# Reshaping a nanobody against a bacterial monooxygenase

The nanobody covered a two-part surface on the antibiotic biosynthesis monooxygenase of Epibacterium ulvae. A helical region mixed acidic, polar and hydrophobic side chains, while neighboring strands presented a lysine, a serine and exposed backbone.

Target sequence: MVKEAAIISLFPVEEFFGELLTLIESMLDKTRTFEGCEQACLMRSDDPAEVVIFTLWSSAEAYQTYVDWRIESGGLLTVQGMIEQDIKIKSYQVVA

Starting nanobody: QVQLVESGGGLVRTGGSLRLSCAASGSNVIMDLAKWYRQAPGLQREWIATIELDGSTRYASSVEGRFTGSRENEETVYLYLNNLEPEDTAVYYCEVFVLKYLQSYWGQGTQVTVSS

Predicted structure:
Amino acid sequence: MVKEAAIISLFPVEEFFGELLTLIESMLDKTRTFEGCEQACLMRSDDPAEVVIFTLWSSAEAYQTYVDWRIESGGLLTVQGMIEQDIKIKSYQVVA
Amino acid sequence: QVQLVESGGGLVRTGGSLRLSCAASGSNVIMDLAKWYRQAPGLQREWIATIELDGSTRYASSVEGRFTGSRENEETVYLYLNNLEPEDTAVYYCEVFVLKYLQSYWGQGTQVTVSS
């Protein structure tokens, strides 16, 4: 099966950078248990501040099921209060 | 409030093609993620395609190579259904995630019927 990867970029308000990282780590604990999730990495860059999440999925279908669940769960609303730009989301087919 | 209107469904013979459209109405709507689903009688709703804001697309394995999604603009997306087979008969739904509201919206569905 062709694997799917997703990249999510968050642009934290400076004073909430640490809180955002803590929140995302707790959300990824659930993500890692989801059927088809093979990897979840939380990454950061400074100046300018950015939090990047990489996830790897066994299939595009597995990823889409997770995305729908995450949206319906309402957890994204808490993230919105800690960022200064809209979330960027992009997914990729894994070729190698 | 966001309203979605799917259109383009109908009756078509095996091997035929259709173009479905999903258009948003409401002030300042941006379809950040547009997704197509279908539901055949007696089956669970199936994800078939995603069209991202930048126009890039992803497909379920069941339709890849036959269906093509595209984005006209921030408010309208299409799904081109090619080489249709009777098992493609279903109600096709558009779901749109709007980042500004952190919420998804669903259309009413459009029927596609493929005759042998």
């Amino acid at each position: 099966m062709v694997k799917e990867a997703a990249i999510i970029s968050l642009f934290p308000v400076e004073e909430f950078f640490g809180e955002l990282l803590t929140l995302i780590e707790s959300m990824l604990d659930k993500t890692r248990t989801f059927e088809g999730c093979e990897q979840a990495c939380l990454m950061r860059s400074d100046d300018p501040a950015e939090v990047v999440i990489f996830t790897l999925w066994s299939s595009a279908e597995a990823y889409q099921t997770y995305v729908d669940w995450r949206i319906e769960s309402g957890g994204l609303l808490t993230v919105q209060g800690m960022i200064e730009q809209d979330i960027k989301i992009k997914s990729y087919q894994v070729v190698a | 409030q966001v309203q979605l209107v799917e259109s383009g469904g109908g009756l078509v013979r095996t091997g035929g093609s259709l173009r479905l459209s999903c258009a948003a109405s409401g002030s300042n709507v941006i379809m950040d993620l547009a997704k197509w689903y279908r539901q055949a009688p007696g089956l669970q709703r199936e994800w078939i395609a995603t069209i991202e804001l930048d126009g890039s697309t992803r497909y379920a394995s069941s339709v890849e190579g036959r269906f093509t999604g595209s984005r006209e603009n921030e408010e309208t997306v299409y799904l081109y259904l090619n080489n249709l087979e009777p098992e493609d008969t279903a109600v096709y739904y558009c779901e749109v995630f709007v980042l500004k509201y952190l919420q998804s919206y669903w259309g009413q569905g459009t029927q596609v019927t493929v005759s042998s």

All structures and binding effects described here were inferred by computation, not observed. Numbering is sequential along each chain and follows no antibody scheme. Each candidate was built from, and compared with, the best design so far, called the baseline.

## 1. R58→Q

Binder R58, in CDR2, formed a salt bridge with target E4 and rested against Y92. Placed in the baseline, R58→Q left predicted binding about where it was. Glutamine hydrogen-bonded to target S91, perhaps offsetting the lost contacts. The replacement was not kept.

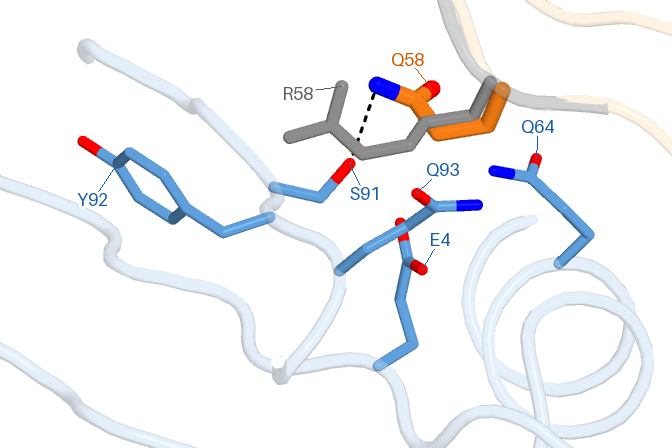
R58→Q beside target E4, Q64 and S91 to Q93, with the old side chain gray, the new one orange and target residues blue. Here and below, any dashes link polar atoms that lie close in one sampled model; only those that persist from model to model count as bonds in the text.

## 2. K35→L

The binder was changed by K35→L, removing a CDR1 lysine that hydrogen-bonded to target Q64 and paired with D68. What followed was a predicted impairment of binding. No reliable pose emerged, but leucine can supply neither interaction, which probably mattered.

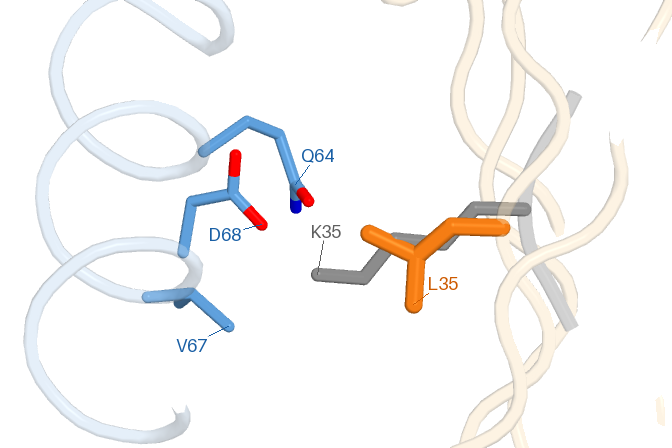
K35→L beside target Q64, V67 and D68.

## 3. D54→N and F97→Y

Binder D54, in CDR2, formed a salt bridge with target K90, while F97, in CDR3, lay against target I71. Evaluating D54→N with F97→Y suggested poorer binding. The complex could not be modelled confidently, and either the lost charge or the added hydroxyl could have been responsible.

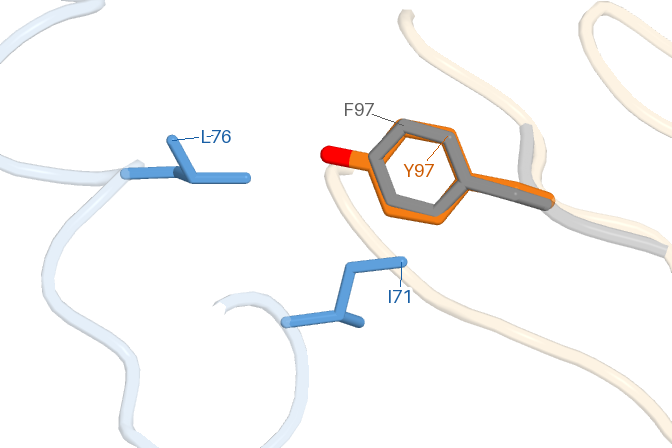
F97→Y laid onto the earlier design's pose, with target I71 and L76.

## 4. E52→Q and R58→S

In CDR2, binder E52 paired with target K90 and hydrogen-bonded to the backbone and side chain of S91. Binder R58 still contacted target E4 and Y92. Together, E52→Q and R58→S greatly boosted predicted affinity.

Q52 kept both hydrogen bonds and packed against target K90 and S91, while S58 only grazed E4, A60 and Q64. Two salt bridges had gone, so neutral residues may have been easier to bury here, although neither replacement could be credited alone. This candidate became the baseline.

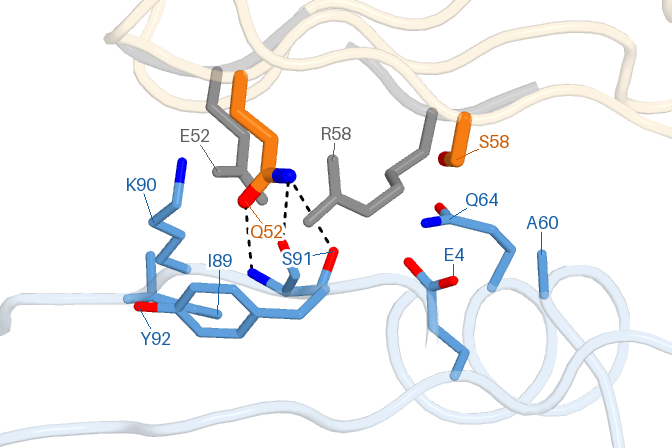
E52→Q and R58→S among target E4, A60, Q64 and I89 to Y92.

## 5. Q52→N

Q52→N shortened the binder amide that contacted target K90 and S91 by one methylene. With it in place, the target was predicted to be engaged far worse than by the baseline. The pose was uncertain, but asparagine plausibly lacked the reach to bond with S91.

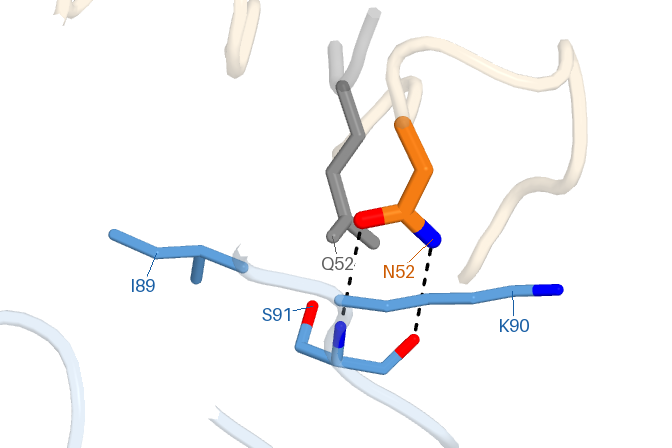
Q52→N beside target I89, K90 and S91.

## 6. S58→G and Y59→M

Binder S58 lightly touched target E4, A60 and Q64, and its CDR2 neighbor Y59 brushed target A60. Introducing S58→G and Y59→M shifted predicted binding very unfavorably, leaving no dependable pose. Such faint contacts did not explain the loss; glycine's flexibility or the missing ring may have unsettled the binder itself.

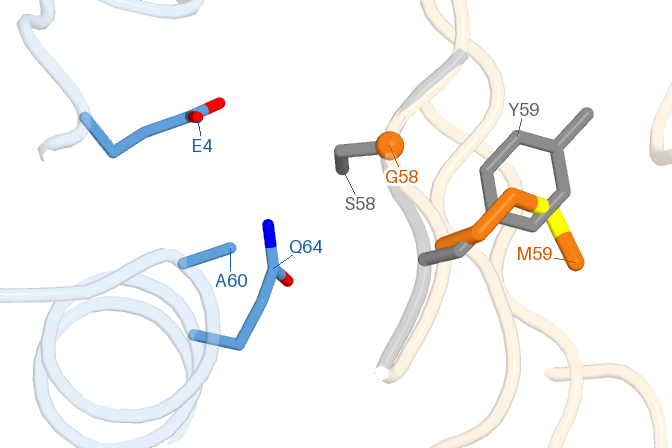
S58→G and Y59→M laid onto the earlier design's pose, with target E4, A60 and Q64.

## 7. I30→V and Q52→D

The binder was changed by I30→V, at a CDR1 site without steady target contact, and Q52→D, facing target K90 and S91. Severe impairment of predicted binding followed. No trustworthy pose was found. The short, charged aspartate was the likelier cause, though this pair could not establish that.

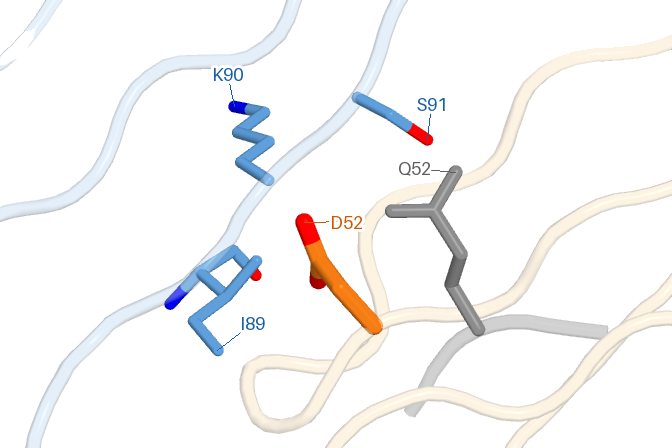
Q52→D beside target I89, K90 and S91.

## 8. K35→F

K35→F put an aromatic ring where the binder's lysine bonded to target Q64 and D68. The calculation suggested much poorer binding. The binder could not be placed reliably; presumably a rigid, uncharged ring was ill suited to those polar partners.

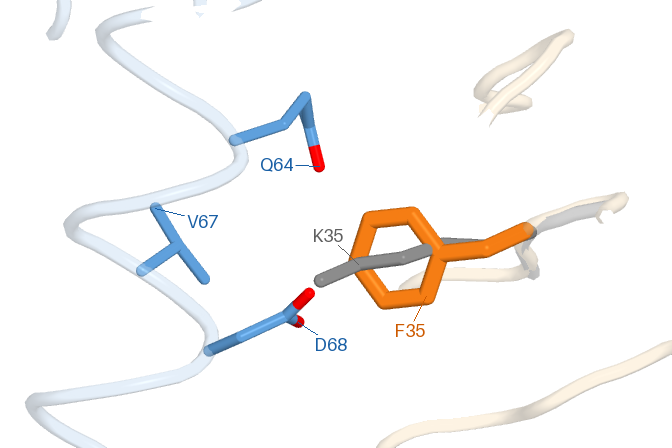
K35→F laid onto the earlier design's pose, with target Q64, V67 and D68.

## 9. Q52→H and K100→E

Binder Q52 hydrogen-bonded to target S91, whereas K100, in CDR3, scarcely reached target Q80. Q52→H with K100→E severely compromised predicted affinity, and the pose was unresolved. Histidine's ring may have failed to reproduce glutamine's bonding geometry, but the charge reversal could also have contributed.

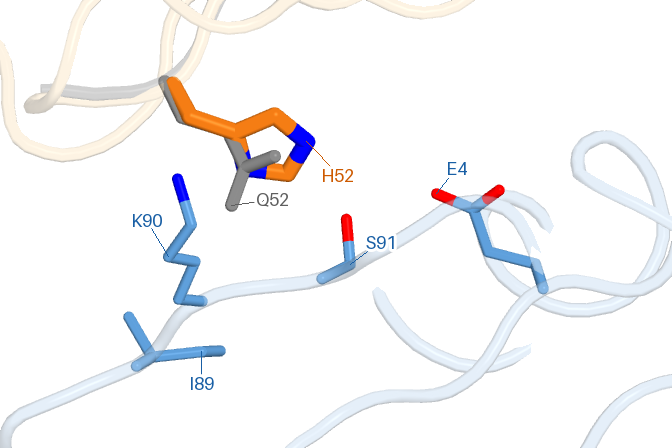
Q52→H laid onto the earlier design's pose, with target E4, I89, K90 and S91.

## 10. L102→Y

Binder L102, in CDR3, nestled against target L76, L77 and Q80. With L102→Y in place, modelled engagement was worse than the baseline's. Tyrosine hydrogen-bonded to the target backbone at I71, G74 and L76, and packed against G74, L76 and L77. Those bonds may not have repaid the cost of burying a hydroxyl and leaving Q80.

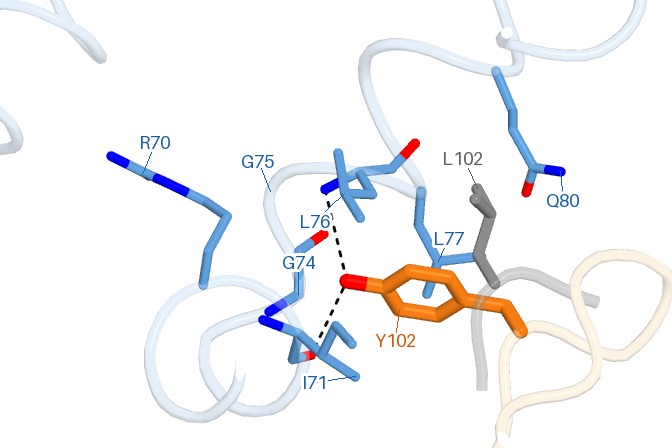
L102→Y among target I71, G74, L76, L77 and Q80.

## 11. S104→Y

Binder S104, in CDR3, made only glancing contact with target I71. Placed in the baseline, S104→Y shifted predicted binding sharply for the worse. No convincing pose remained, possibly because a broad, rigid ring fitted poorly beside the helix.

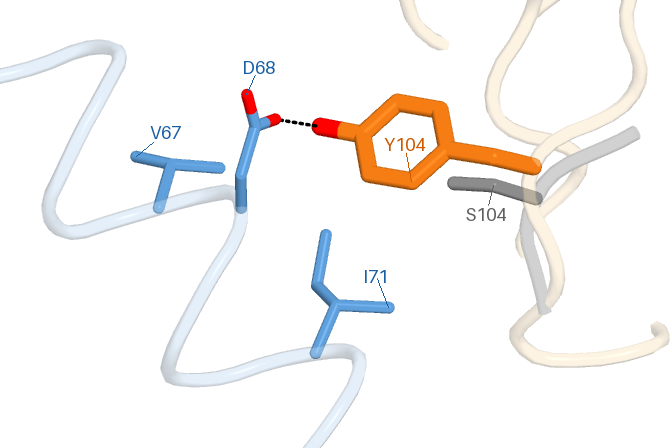
S104→Y beside target V67, D68 and I71.

## 12. K35→D

The binder was changed by K35→D, reversing the charge that faced target Q64 and D68. The predicted result was a large impairment of binding. Although the geometry was uncertain, exchanging attraction to D68 for repulsion offered a likely explanation.

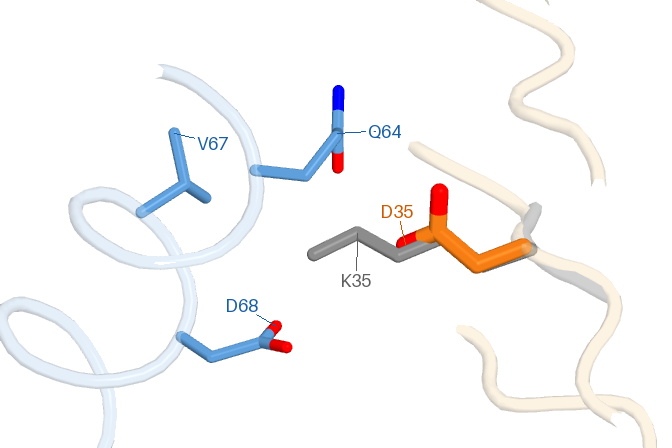
K35→D laid onto the earlier design's pose, with target Q64, V67 and D68.

## 13. Q52→D

Q52→D, now alone, replaced the binder glutamine lying against target K90 and S91. Evaluation suggested far poorer binding, with no reliable pose. This replacement was therefore sufficient for a large loss without I30→V. Like asparagine, aspartate was probably too short for the bonds that both glutamate and glutamine had made.

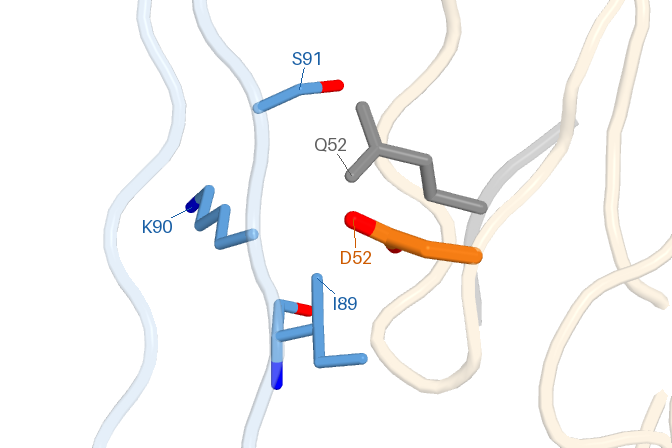
Q52→D with target I89, K90 and S91.

## 14. E95→G

Binder E95, in CDR3, held its negative charge close to target D68. The E95→G replacement strongly boosted predicted affinity.

Glycine made no steady target contact, so relief of repulsion was the likely benefit. Elsewhere, binder A60 and S61 gained contacts with target E61, and binder F97 reached target L76, while binder S56 lost its hydrogen bond to target K90. This candidate became the baseline.

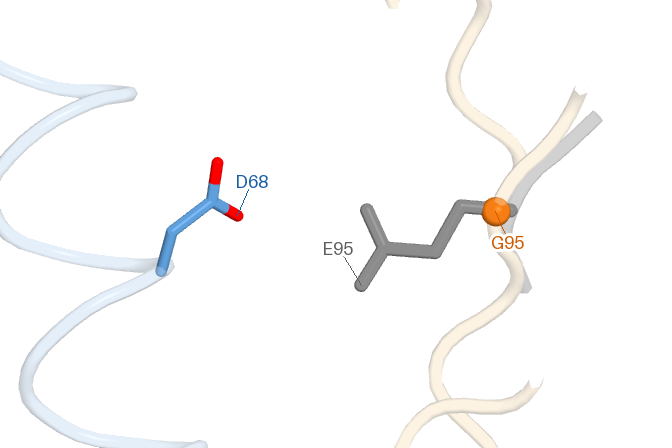
E95→G beside target D68.

## 15. K35→P and L102→F

In this baseline, binder K35 paired with target D68, and L102 lay against target L76, L77 and Q80. With K35→P and L102→F in place, predicted engagement was far worse.

P35 merely skimmed target Q64, while F102 kept leucine's partners and added I87. Binder S56 regained its bond to target K90, and binder F97 lost target L76. The missing salt bridge was the likeliest cause, given the earlier K35 candidates, though neither replacement was isolated.

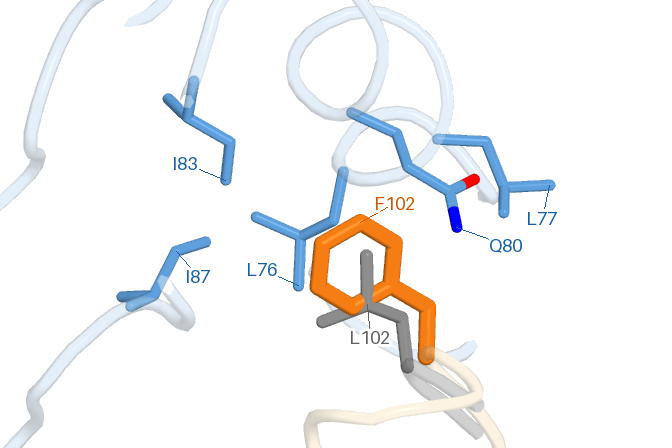
L102→F among target L76, L77, Q80, I83 and I87.

## 16. S56→D and F97→I

Binder S56, in CDR2, now hardly touched target K90, while F97 rested on target I71 and L76. Modelling S56→D with F97→I suggested better binding.

D56 formed a salt bridge with K90, and I97 retained I71 alone. Binder K35 gained a hydrogen bond to target Q64, binder T50 packed against that same residue, and the backbone of binder K100 bonded to target Q80. Binder A60 and S61 lost their contacts with target E61. The added charge pair, the smaller hydrophobic side chain or both may have helped, and both were carried forward.

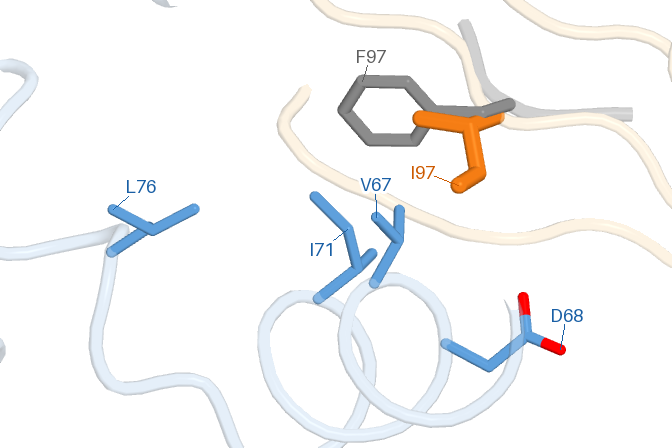
F97→I beside target V67, D68, I71 and L76.

## 17. D56→W and S104→R

Binder D56 paired with target K90, and S104 grazed target I71 and E72. Placed in the baseline, D56→W and S104→R left predicted binding essentially unchanged.

W56 lay against target Q93, and R104 formed a salt bridge with D68. Binder Y37 gained packing against D68, binder A60 and S61 recovered target E61, and binder L102 lost target L77. Gains and losses apparently balanced, and the baseline stood.

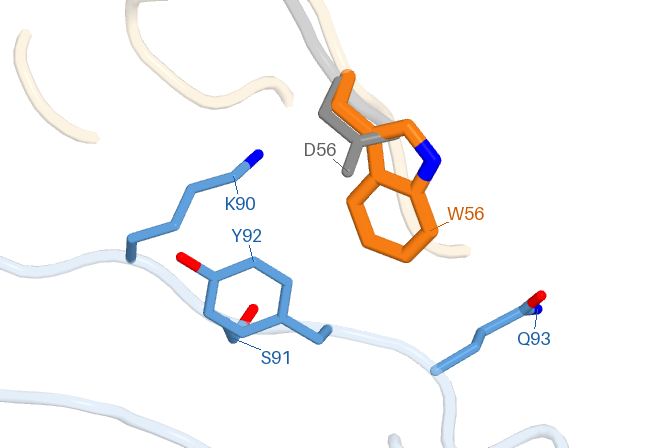
D56→W beside target K90, S91, Y92 and Q93.

## 18. K35→R and L99→I

The binder was changed by K35→R, where lysine bonded to target Q64 and D68, and L99→I, where a CDR3 leucine touched target I89. No net effect on binding was predicted. R35 preserved the salt bridge and packed against Q64, while I99 contacted target I87 and I89. Conserving charge and hydrophobicity probably sufficed, but neither replacement was kept.

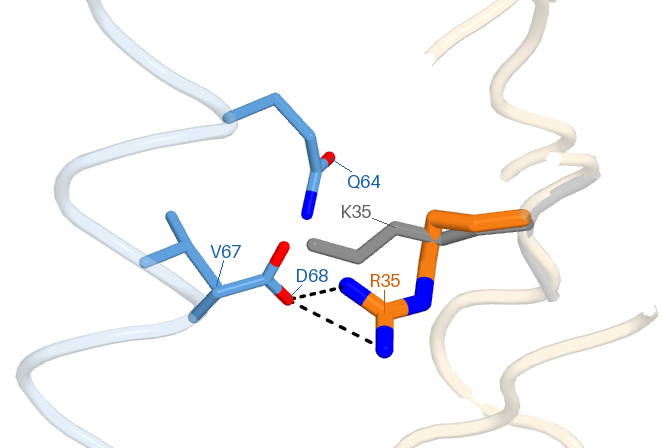
K35→R beside target Q64, V67 and D68.

## What the target wants from a binder

Candidate 16 was the best overall. It carried E52→Q, S56→D, R58→S, E95→G and F97→I, and was predicted to bind far better than the starting nanobody.

Final sequence: QVQLVESGGGLVRTGGSLRLSCAASGSNVIMDLAKWYRQAPGLQREWIATIQLDGDTSYASSVEGRFTGSRENEETVYLYLNNLEPEDTAVYYCGVIVLKYLQSYWGQGTQVTVSS

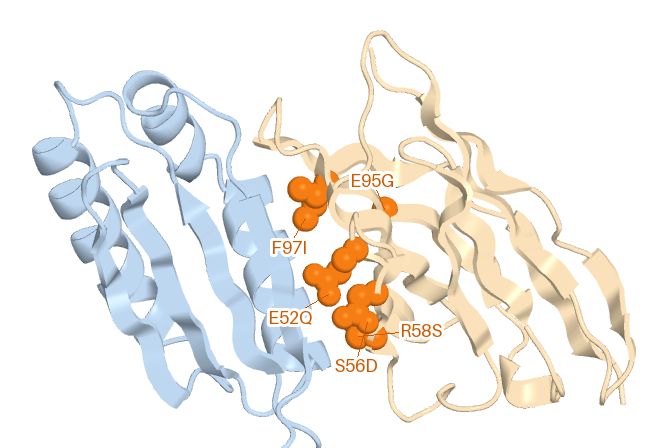
The final complex, with the target pale blue, the binder pale orange and side chains that differ from the start as orange spheres.

Near target D68, the predictions favored a positive side chain at binder position 35 and removal of the acid at 95. Binder framework residues Y37, W47 and T50 supported contact with the same helix. At the strands, they favored glutamine at 52, long enough to bond with target S91, accompanied by serine at 58 and aspartates at 54 and 56 facing target K90. Aliphatic residues at 97, 99 and 102 covered target I71, I89 and the patch around L76 and L77, respectively.

The predictions argued against uncharged or acidic residues at binder position 35, shorter side chains at 52, and tyrosine at 102 or 104. Extra bonds alone did not ensure better predicted binding: the large gains came with removing charged side chains from the interface while keeping the lysine opposite D68.